User: The target is ThiS, a small sulfur carrier protein from Actinomycetes, and the binder is a nanobody.

Target sequence: MSVTVTANGRSVTLADGAAVTDLLDQLGWSNRTVAVEHNGEALIRSEHPTTSLRDGDTLEIVKAVAGG

Starting nanobody: EVQLAESGGGLVEPGGSLRLSCAASGRTFNINTMGWGRQAPGKQRELVATITIAGRIRYVDSVKGRFTISRDNAKNTVYLQMNSLKPEDTAVYYCNAIEDLGYYDYEPSWGQGTQVTVSS

In silico complex, binder last:
Amino acid sequence: MSVTVTANGRSVTLADGAAVTDLLDQLGWSNRTVAVEHNGEALIRSEHPTTSLRDGDTLEIVKAVAGG
Amino acid sequence: EVQLAESGGGLVEPGGSLRLSCAASGRTFNINTMGWGRQAPGKQRELVATITIAGRIRYVDSVKGRFTISRDNAKNTVYLQMNSLKPEDTAVYYCNAIEDLGYYDYEPSWGQGTQVTVSS
Repeated sequence: MSVTVTANGRSVTLADGAAVTDLLDQLGWSNRTVAVEHNGEALIRSEHPTTSLRDGDTLEIVKAVAGG
Repeated sequence: EVQLAESGGGLVEPGGSLRLSCAASGRTFNINTMGWGRQAPGKQRELVATITIAGRIRYVDSVKGRFTISRDNAKNTVYLQMNSLKPEDTAVYYCNAIEDLGYYDYEPSWGQGTQVTVSS
């Protein structure tokens, strides 16, 4: 089974059980330092591997600023 | 724009093998991730396997150990070697590509699909 999320305004399909880190990997952004907002809540970087995605979630992903 | 053309589907007996191919054409220089999804009748399309330009591979649990994804970056082509096929693998298999557009934008593309039928 798969989940579909909206990331930066476009839909992307992920495997069931995917976390934010899996989304970044599929987009090719694993090696970037990013700030992630999940359903309106900013995530701390340490939360990326443990924040599970659900069908219909929205994410905004941007370049992290220095000190982040 | 990226265009995707799948091939290699067909009818095969349980325990058999098929190799799917998908060639990308058009705007292909920034394709970060290629992969395969599948859709069985009456179900939503599910992801099967992905491979990034750097060679990082992911599989869903139901195909681990049976399917192998690979990529020829010079040909912009992704392959799916499917071994030990089961009736539950019956689906239309779709090629997927994710193009990096820069500025934290991307464009996903899906092919037209190729039918895989596993039946005795």

Where does the nanobody sit?

Expert: It covers the target's first strands, the helix at D25 to L27, and the stretch through W29 and R32. Numbering is sequential along each chain, with no antibody scheme. All structures and outcomes here are model predictions, untested by experiment.

User: Taking the start as the working design, what verdict would you give D105I?

Expert: Unfavourable; predicted binding goes down. The binder's D105, in CDR3, forms a salt bridge with target R10. Isoleucine cannot pair with that charge, and the candidate has no reliable placement on the target.

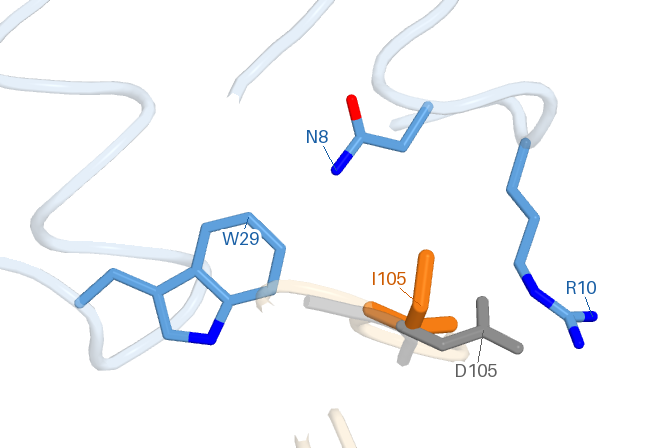
D105I laid onto the earlier pose near target R10 and W29, with the old side chain gray, the new one orange and target residues blue. Each close-up shows one of several predicted models, with close polar atoms joined by dashes; the text goes by what most predictions agree on, which may be fewer bonds.

User: Is I98E an upgrade over the working design?

Expert: No, it's a predicted downgrade. I98 in CDR3 rests against target Q26 and L27. With glutamate the pose becomes uncertain, perhaps because a charge suits this partly greasy spot poorly.

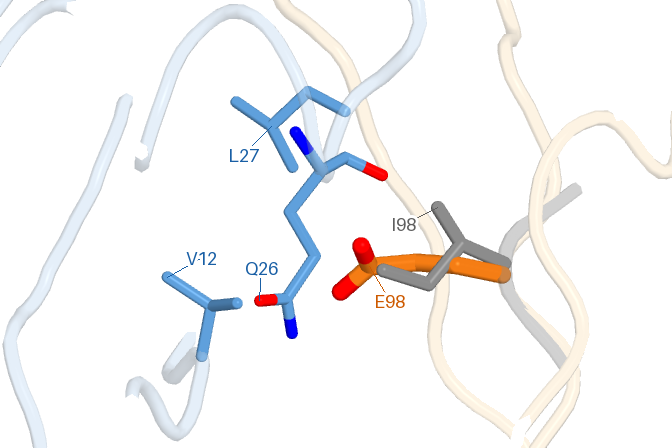
I98E laid onto the earlier pose near target V12, Q26 and L27.

User: Is the nanobody a worse binder after D100P?

Expert: Yes, it is expected to bind worse. D100 in CDR3 pairs with target R32. Proline removes the charge and constrains the backbone, and no dependable pose emerges to show which matters more.

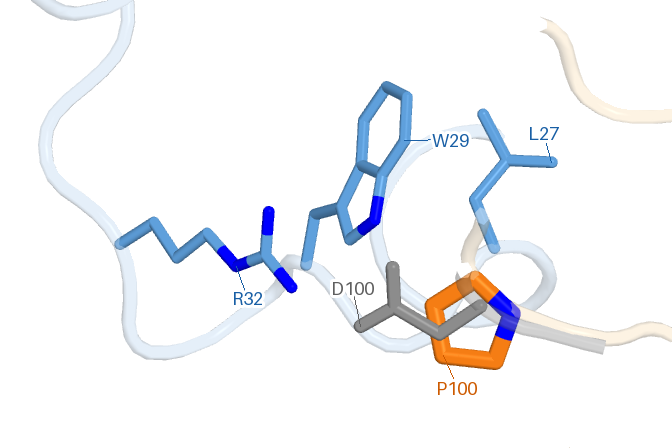
D100P laid onto the earlier pose near target W29 and R32.

User: How would you judge D105T?

Expert: Neutral; predicted binding is flat, so the working design stays. Threonine gives up the salt bridge to target R10 and only grazes W29, but the binder's E107 takes over the pairing. That may compensate, and a small polar residue seems easier to accommodate here than isoleucine.

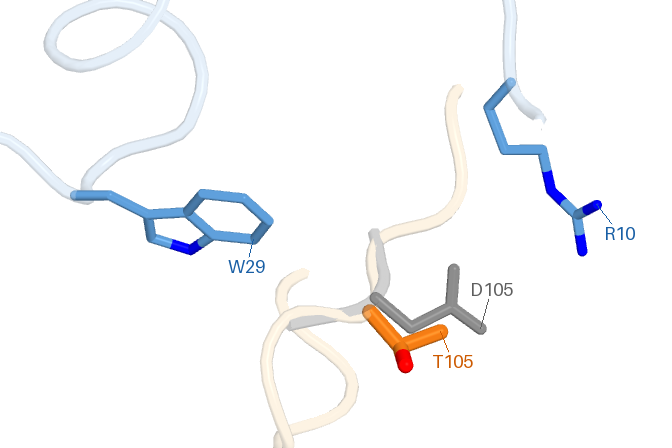
D105T with target R10 and W29.

User: Are D100Y and Y104I together an upgrade?

Expert: No, they're a computed downgrade, with no trustworthy pose. The pair removes D100's salt bridge to target R32 and the CDR3 ring of Y104, which lies against target W29, R32, V34, V62 and K63. Either loss could be responsible.

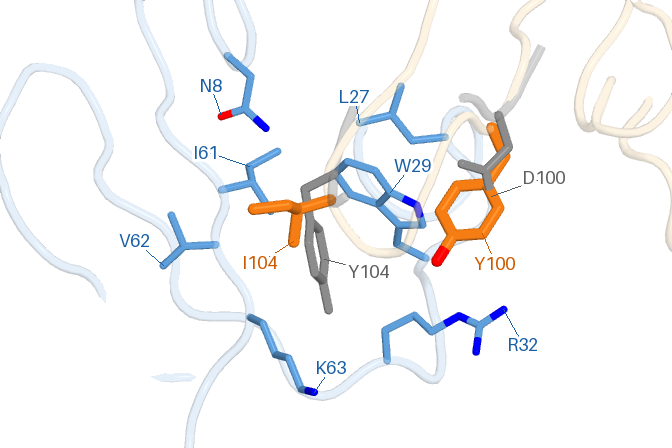
D100Y and Y104I with target W29, R32, V62 and K63.

User: Does R56Y make it a worse binder?

Expert: Yes, it is predicted to bind worse. R56 in CDR2 lies against target D25 and forms a salt bridge with it. Tyrosine has no positive charge to offer, which may be why the placement becomes unreliable.

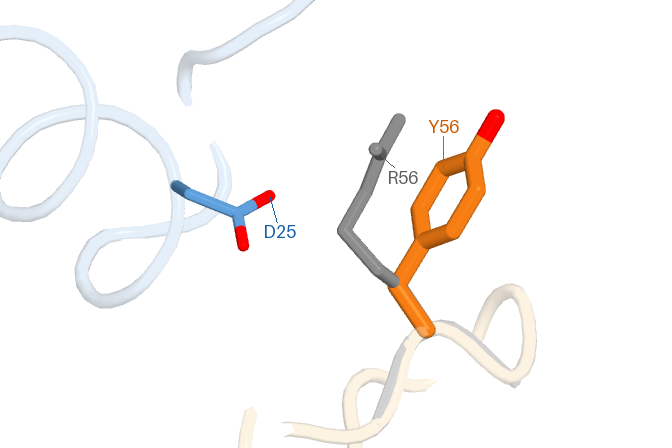
R56Y laid onto the earlier pose near target D25.

User: What is the verdict on D100Q?

Expert: Neutral; modelled binding is flat, and the swap is not kept. Glutamine trades the salt bridge to target R32 for a hydrogen bond and packing with W29. The binder's Y104 loses touch with R32, while its Y103 backbone bonds to that arginine and P108 meets target R10. The charge seems dispensable when other contacts replace it.

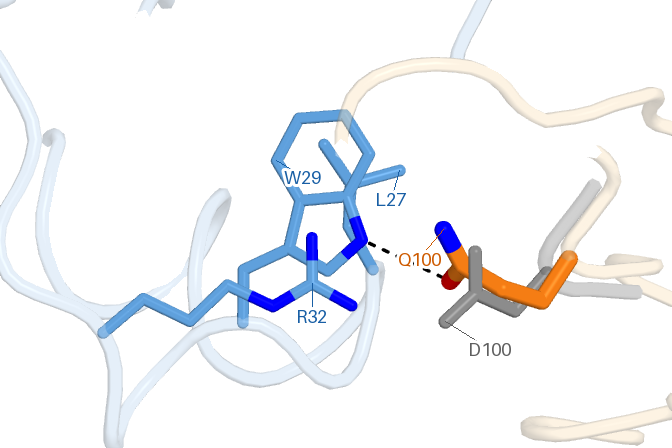
D100Q with target W29 and R32.

User: Is L101F an upgrade?

Expert: No, it's a predicted downgrade. L101 in CDR3 only brushes target R10, yet phenylalanine leaves the pose in doubt. So light a contact doesn't explain the result.

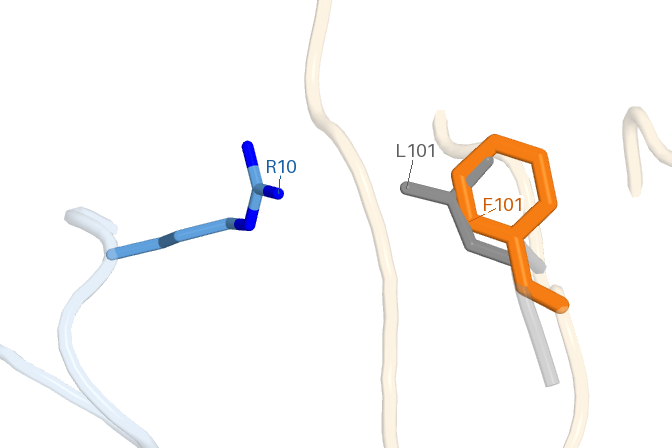
L101F with target R10.

User: Is binding worse after E107K?

Expert: No, it is computed to be about the same, and E107 stays. This CDR3 glutamate skims target R10, and lysine makes no lasting contact. With D105 present to pair with R10, its charge appears to matter little.

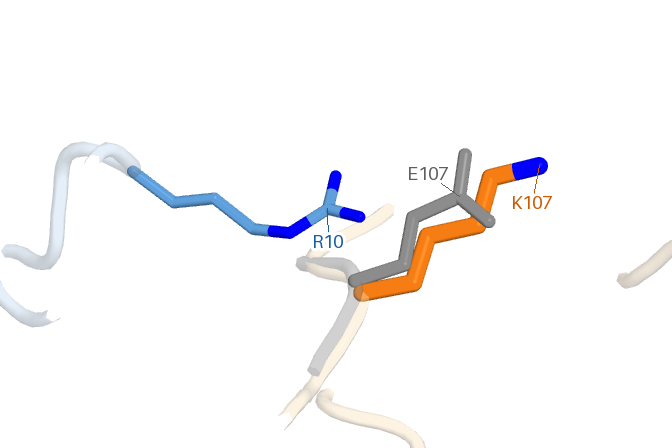
E107K with target R10.

User: What verdict would you give R58T?

Expert: Favourable; predicted binding goes up, and this becomes the working design. R58 in CDR2 forms a salt bridge with target D25, whereas threonine merely grazes A15 and Q26. However, N32 in CDR1 gains hydrogen bonds to the backbone of target D25 and Q26 and contact with L27, while the binder's T33 stops packing against Q26. The shorter side chain may let CDR1 settle better against the helix.

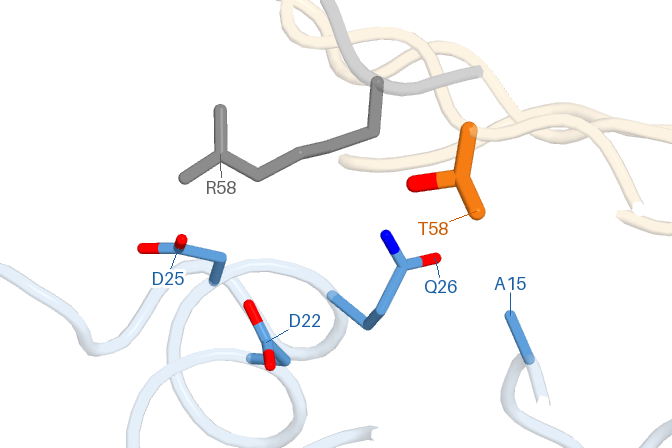
R58T with target A15, D25 and Q26.

User: Is T52I with Y106F an upgrade?

Expert: Yes, it's a predicted upgrade, and both swaps carry forward. In CDR2, isoleucine 52 nestles against target Q26, which threonine hardly reaches. In CDR3, F106 gives up tyrosine's hydrogen bonds to the backbone of target A7 and R10. It keeps its own backbone bond to R10 and its seat among A7, R10, V12, L27 and W29. That largely hydrophobic pocket seems not to need the hydroxyl, but neither swap can be credited alone.

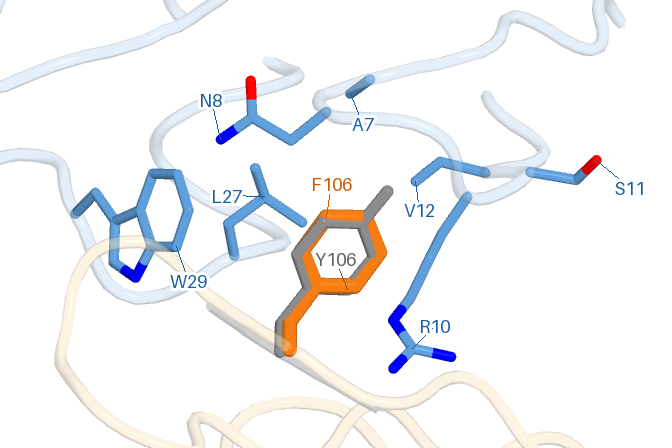
Y106F with target A7, R10, V12, L27 and W29.

User: Is it a worse binder after F106S?

Expert: Yes, it is predicted to bind far worse, with no credible pose. Serine is too small to fill the pocket between target A7, V12, L27 and W29, suggesting that the ring is a main anchor.

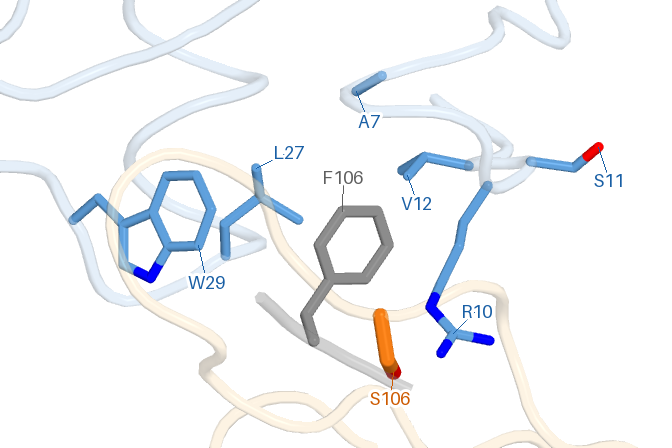
F106S laid onto the earlier pose near target A7, V12, L27 and W29.

User: How would you judge R56Q with I98L?

Expert: Strongly unfavourable; predicted binding falls a long way. Glutamine 56 loses the salt bridge and scarcely reaches target D25. Leucine 98 leans on Q26, where isoleucine now only brushes V12, Q26 and L27. The lost charge is a plausible cause, in line with R56Y, though leucine may contribute.

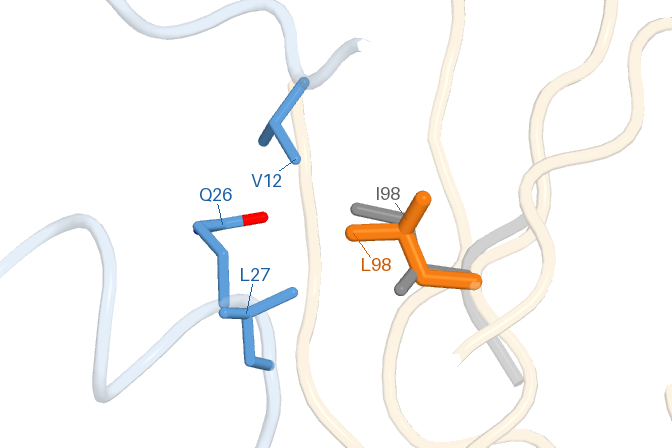
I98L with target V12, Q26 and L27.

User: Is N32S an upgrade?

Expert: No, it's a large predicted downgrade. Serine keeps the bond to target Q26's backbone but loses the one to D25, along with the packing against L27 and G28. The binder's I52 and R56 also lose packing, and gains at T33 and I98 don't make up for it. Asparagine's longer amide seems to hold the end of the helix better.

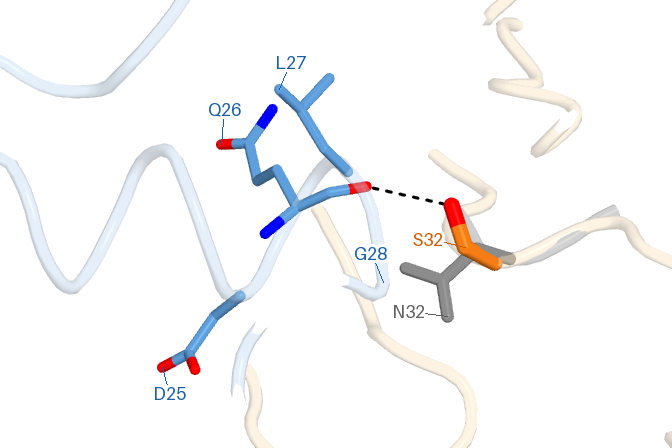
N32S with target D25, Q26, L27 and G28.

User: Does I98Y leave it a worse binder?

Expert: Yes, it is modelled to bind worse. Tyrosine improves on isoleucine's light touch, pressing against target V12 and Q26 and bonding to T13's backbone. The binder's T33 regains packing with Q26, but I52 loses it, and N32 lets go of D25 and L27. The bulky ring may gain its contacts at its neighbours' expense.

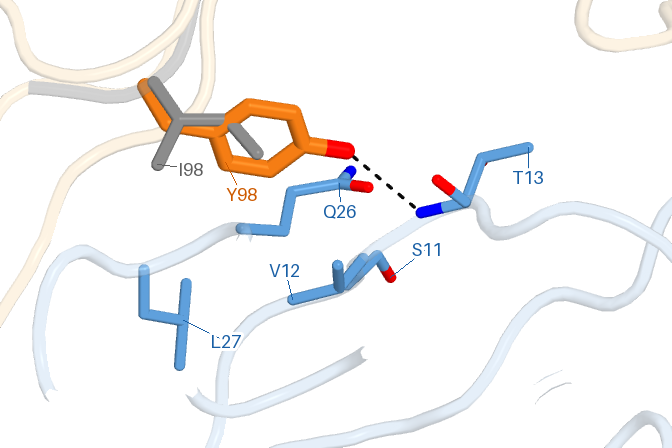
I98Y with target V12, T13 and Q26.

User: What is the verdict on P108E?

Expert: Favourable; computed binding goes up, and the swap joins the working design. P108 in CDR3 rests on target R10. Glutamate instead lies along V12 and T13, hydrogen bonding to T13's backbone and side chain. The binder's D105 gains packing with R10, and F106 with S11. Framework R45 takes over L47's backbone bond to target S2, while L47 loses contact with A15, and I52 with Q26. The new bonds to the strand probably outweigh those losses.

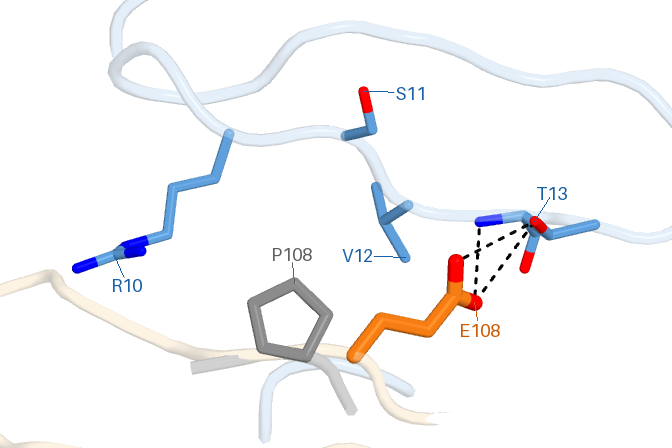
P108E with target R10, V12 and T13.

User: Is R56K an upgrade?

Expert: No, it's a predicted sideways move, so arginine stays. Lysine keeps the salt bridge to target D25 and also reaches D22. Beside the tyrosine and glutamine candidates, this suggests that positive charge matters more than which residue supplies it.

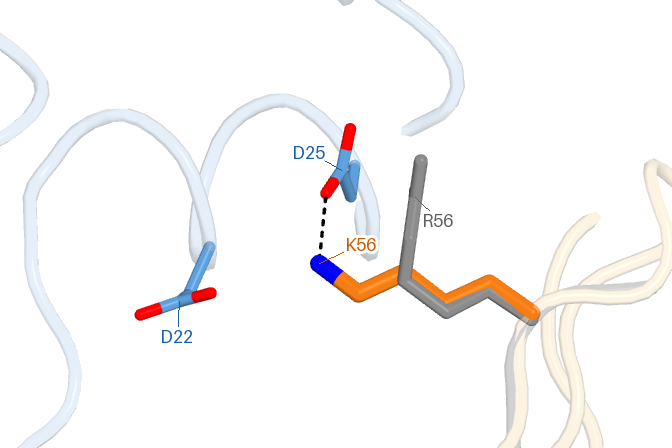
R56K with target D22 and D25.

User: Is binding worse after I98F with F106H?

Expert: Yes, it is expected to be far worse. Phenylalanine 98 adds target V12 to isoleucine's contact with Q26. Histidine 106 still meets R10, L27 and W29 and bonds to A7's backbone, but no longer fits snugly against A7, S11 and V12. A smaller, polar ring may suit the pocket poorly, and bulk at 98 may hurt as well; the effects can't be separated.

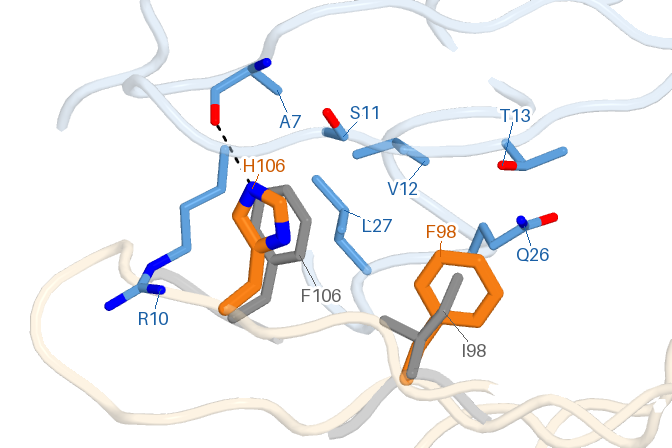
I98F and F106H with target A7, V12, Q26 and L27.

User: What verdict would you give D100E with Y104Q?

Expert: Unfavourable; predicted binding goes down. Glutamate 100 keeps the salt bridge to target R32 and adds a hydrogen bond to W29. Glutamine 104 retains the backbone bond to N8 and contact with V62, but loses W29, R32, V34 and K63. The backbone bond to target S2 shifts from R45 back to L47. The missing ring is the likelier cause, though neither swap is tried alone.

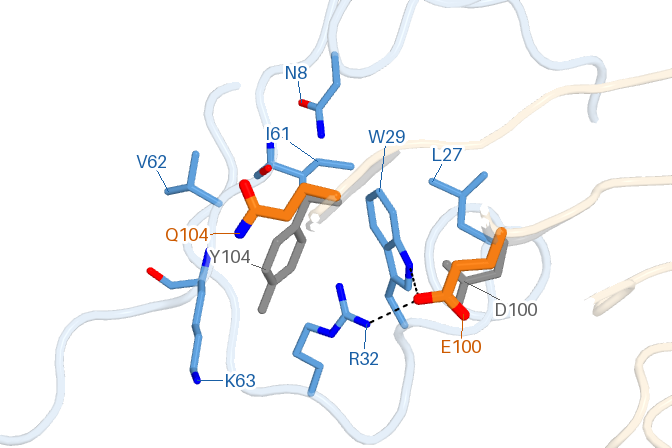
D100E and Y104Q with target N8, W29, R32 and V62.

User: Which design comes out best overall?

Expert: The one carrying T52I, R58T, Y106F and P108E. It has a confidently modelled interface and is predicted to bind far better than the start.

Final sequence: EVQLAESGGGLVEPGGSLRLSCAASGRTFNINTMGWGRQAPGKQRELVATIIIAGRITYVDSVKGRFTISRDNAKNTVYLQMNSLKPEDTAVYYCNAIEDLGYYDFEESWGQGTQVTVSS

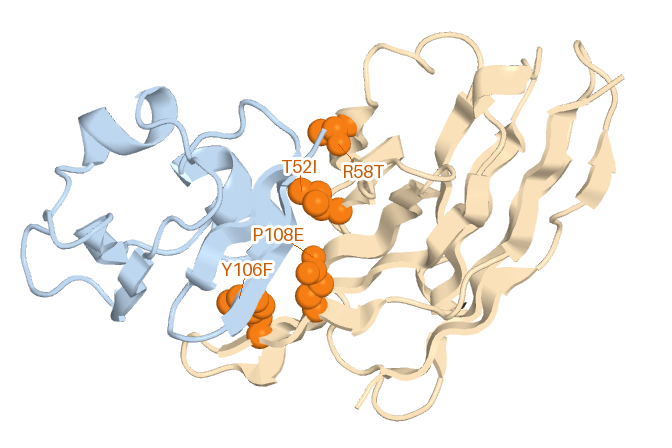
The whole final complex, with the target pale blue, the binder pale orange and side chains that differ from the start as orange spheres.

User: So what does this target want from a binder?

Expert: The predictions favour a hydrophobic aromatic ring at binder position 106, filling the pocket by target A7, V12, L27 and W29. They also support tyrosine at 104 against W29, R32 and V62, though it is only replaced in paired swaps.

At the target's helix, they favour asparagine at binder 32 to bond with the backbone, a positive charge at 56 for D25, and threonine over arginine at 58. Isoleucine is preferred to the alternatives tried at 98, while its own contribution at 52 is unresolved. Along the target's strands, glutamate at 108 bonds to T13, and framework residues 45 to 47 add contacts near the start of the chain. Aspartates at 100 and 105 pair with target R32 and R10, but glutamine and threonine, respectively, can stand in.

The predictions argue against serine at 32 or 106, losing the positive charge at 56, glutamate or bulky rings at 98, proline at 100, phenylalanine at 101 and isoleucine at 105.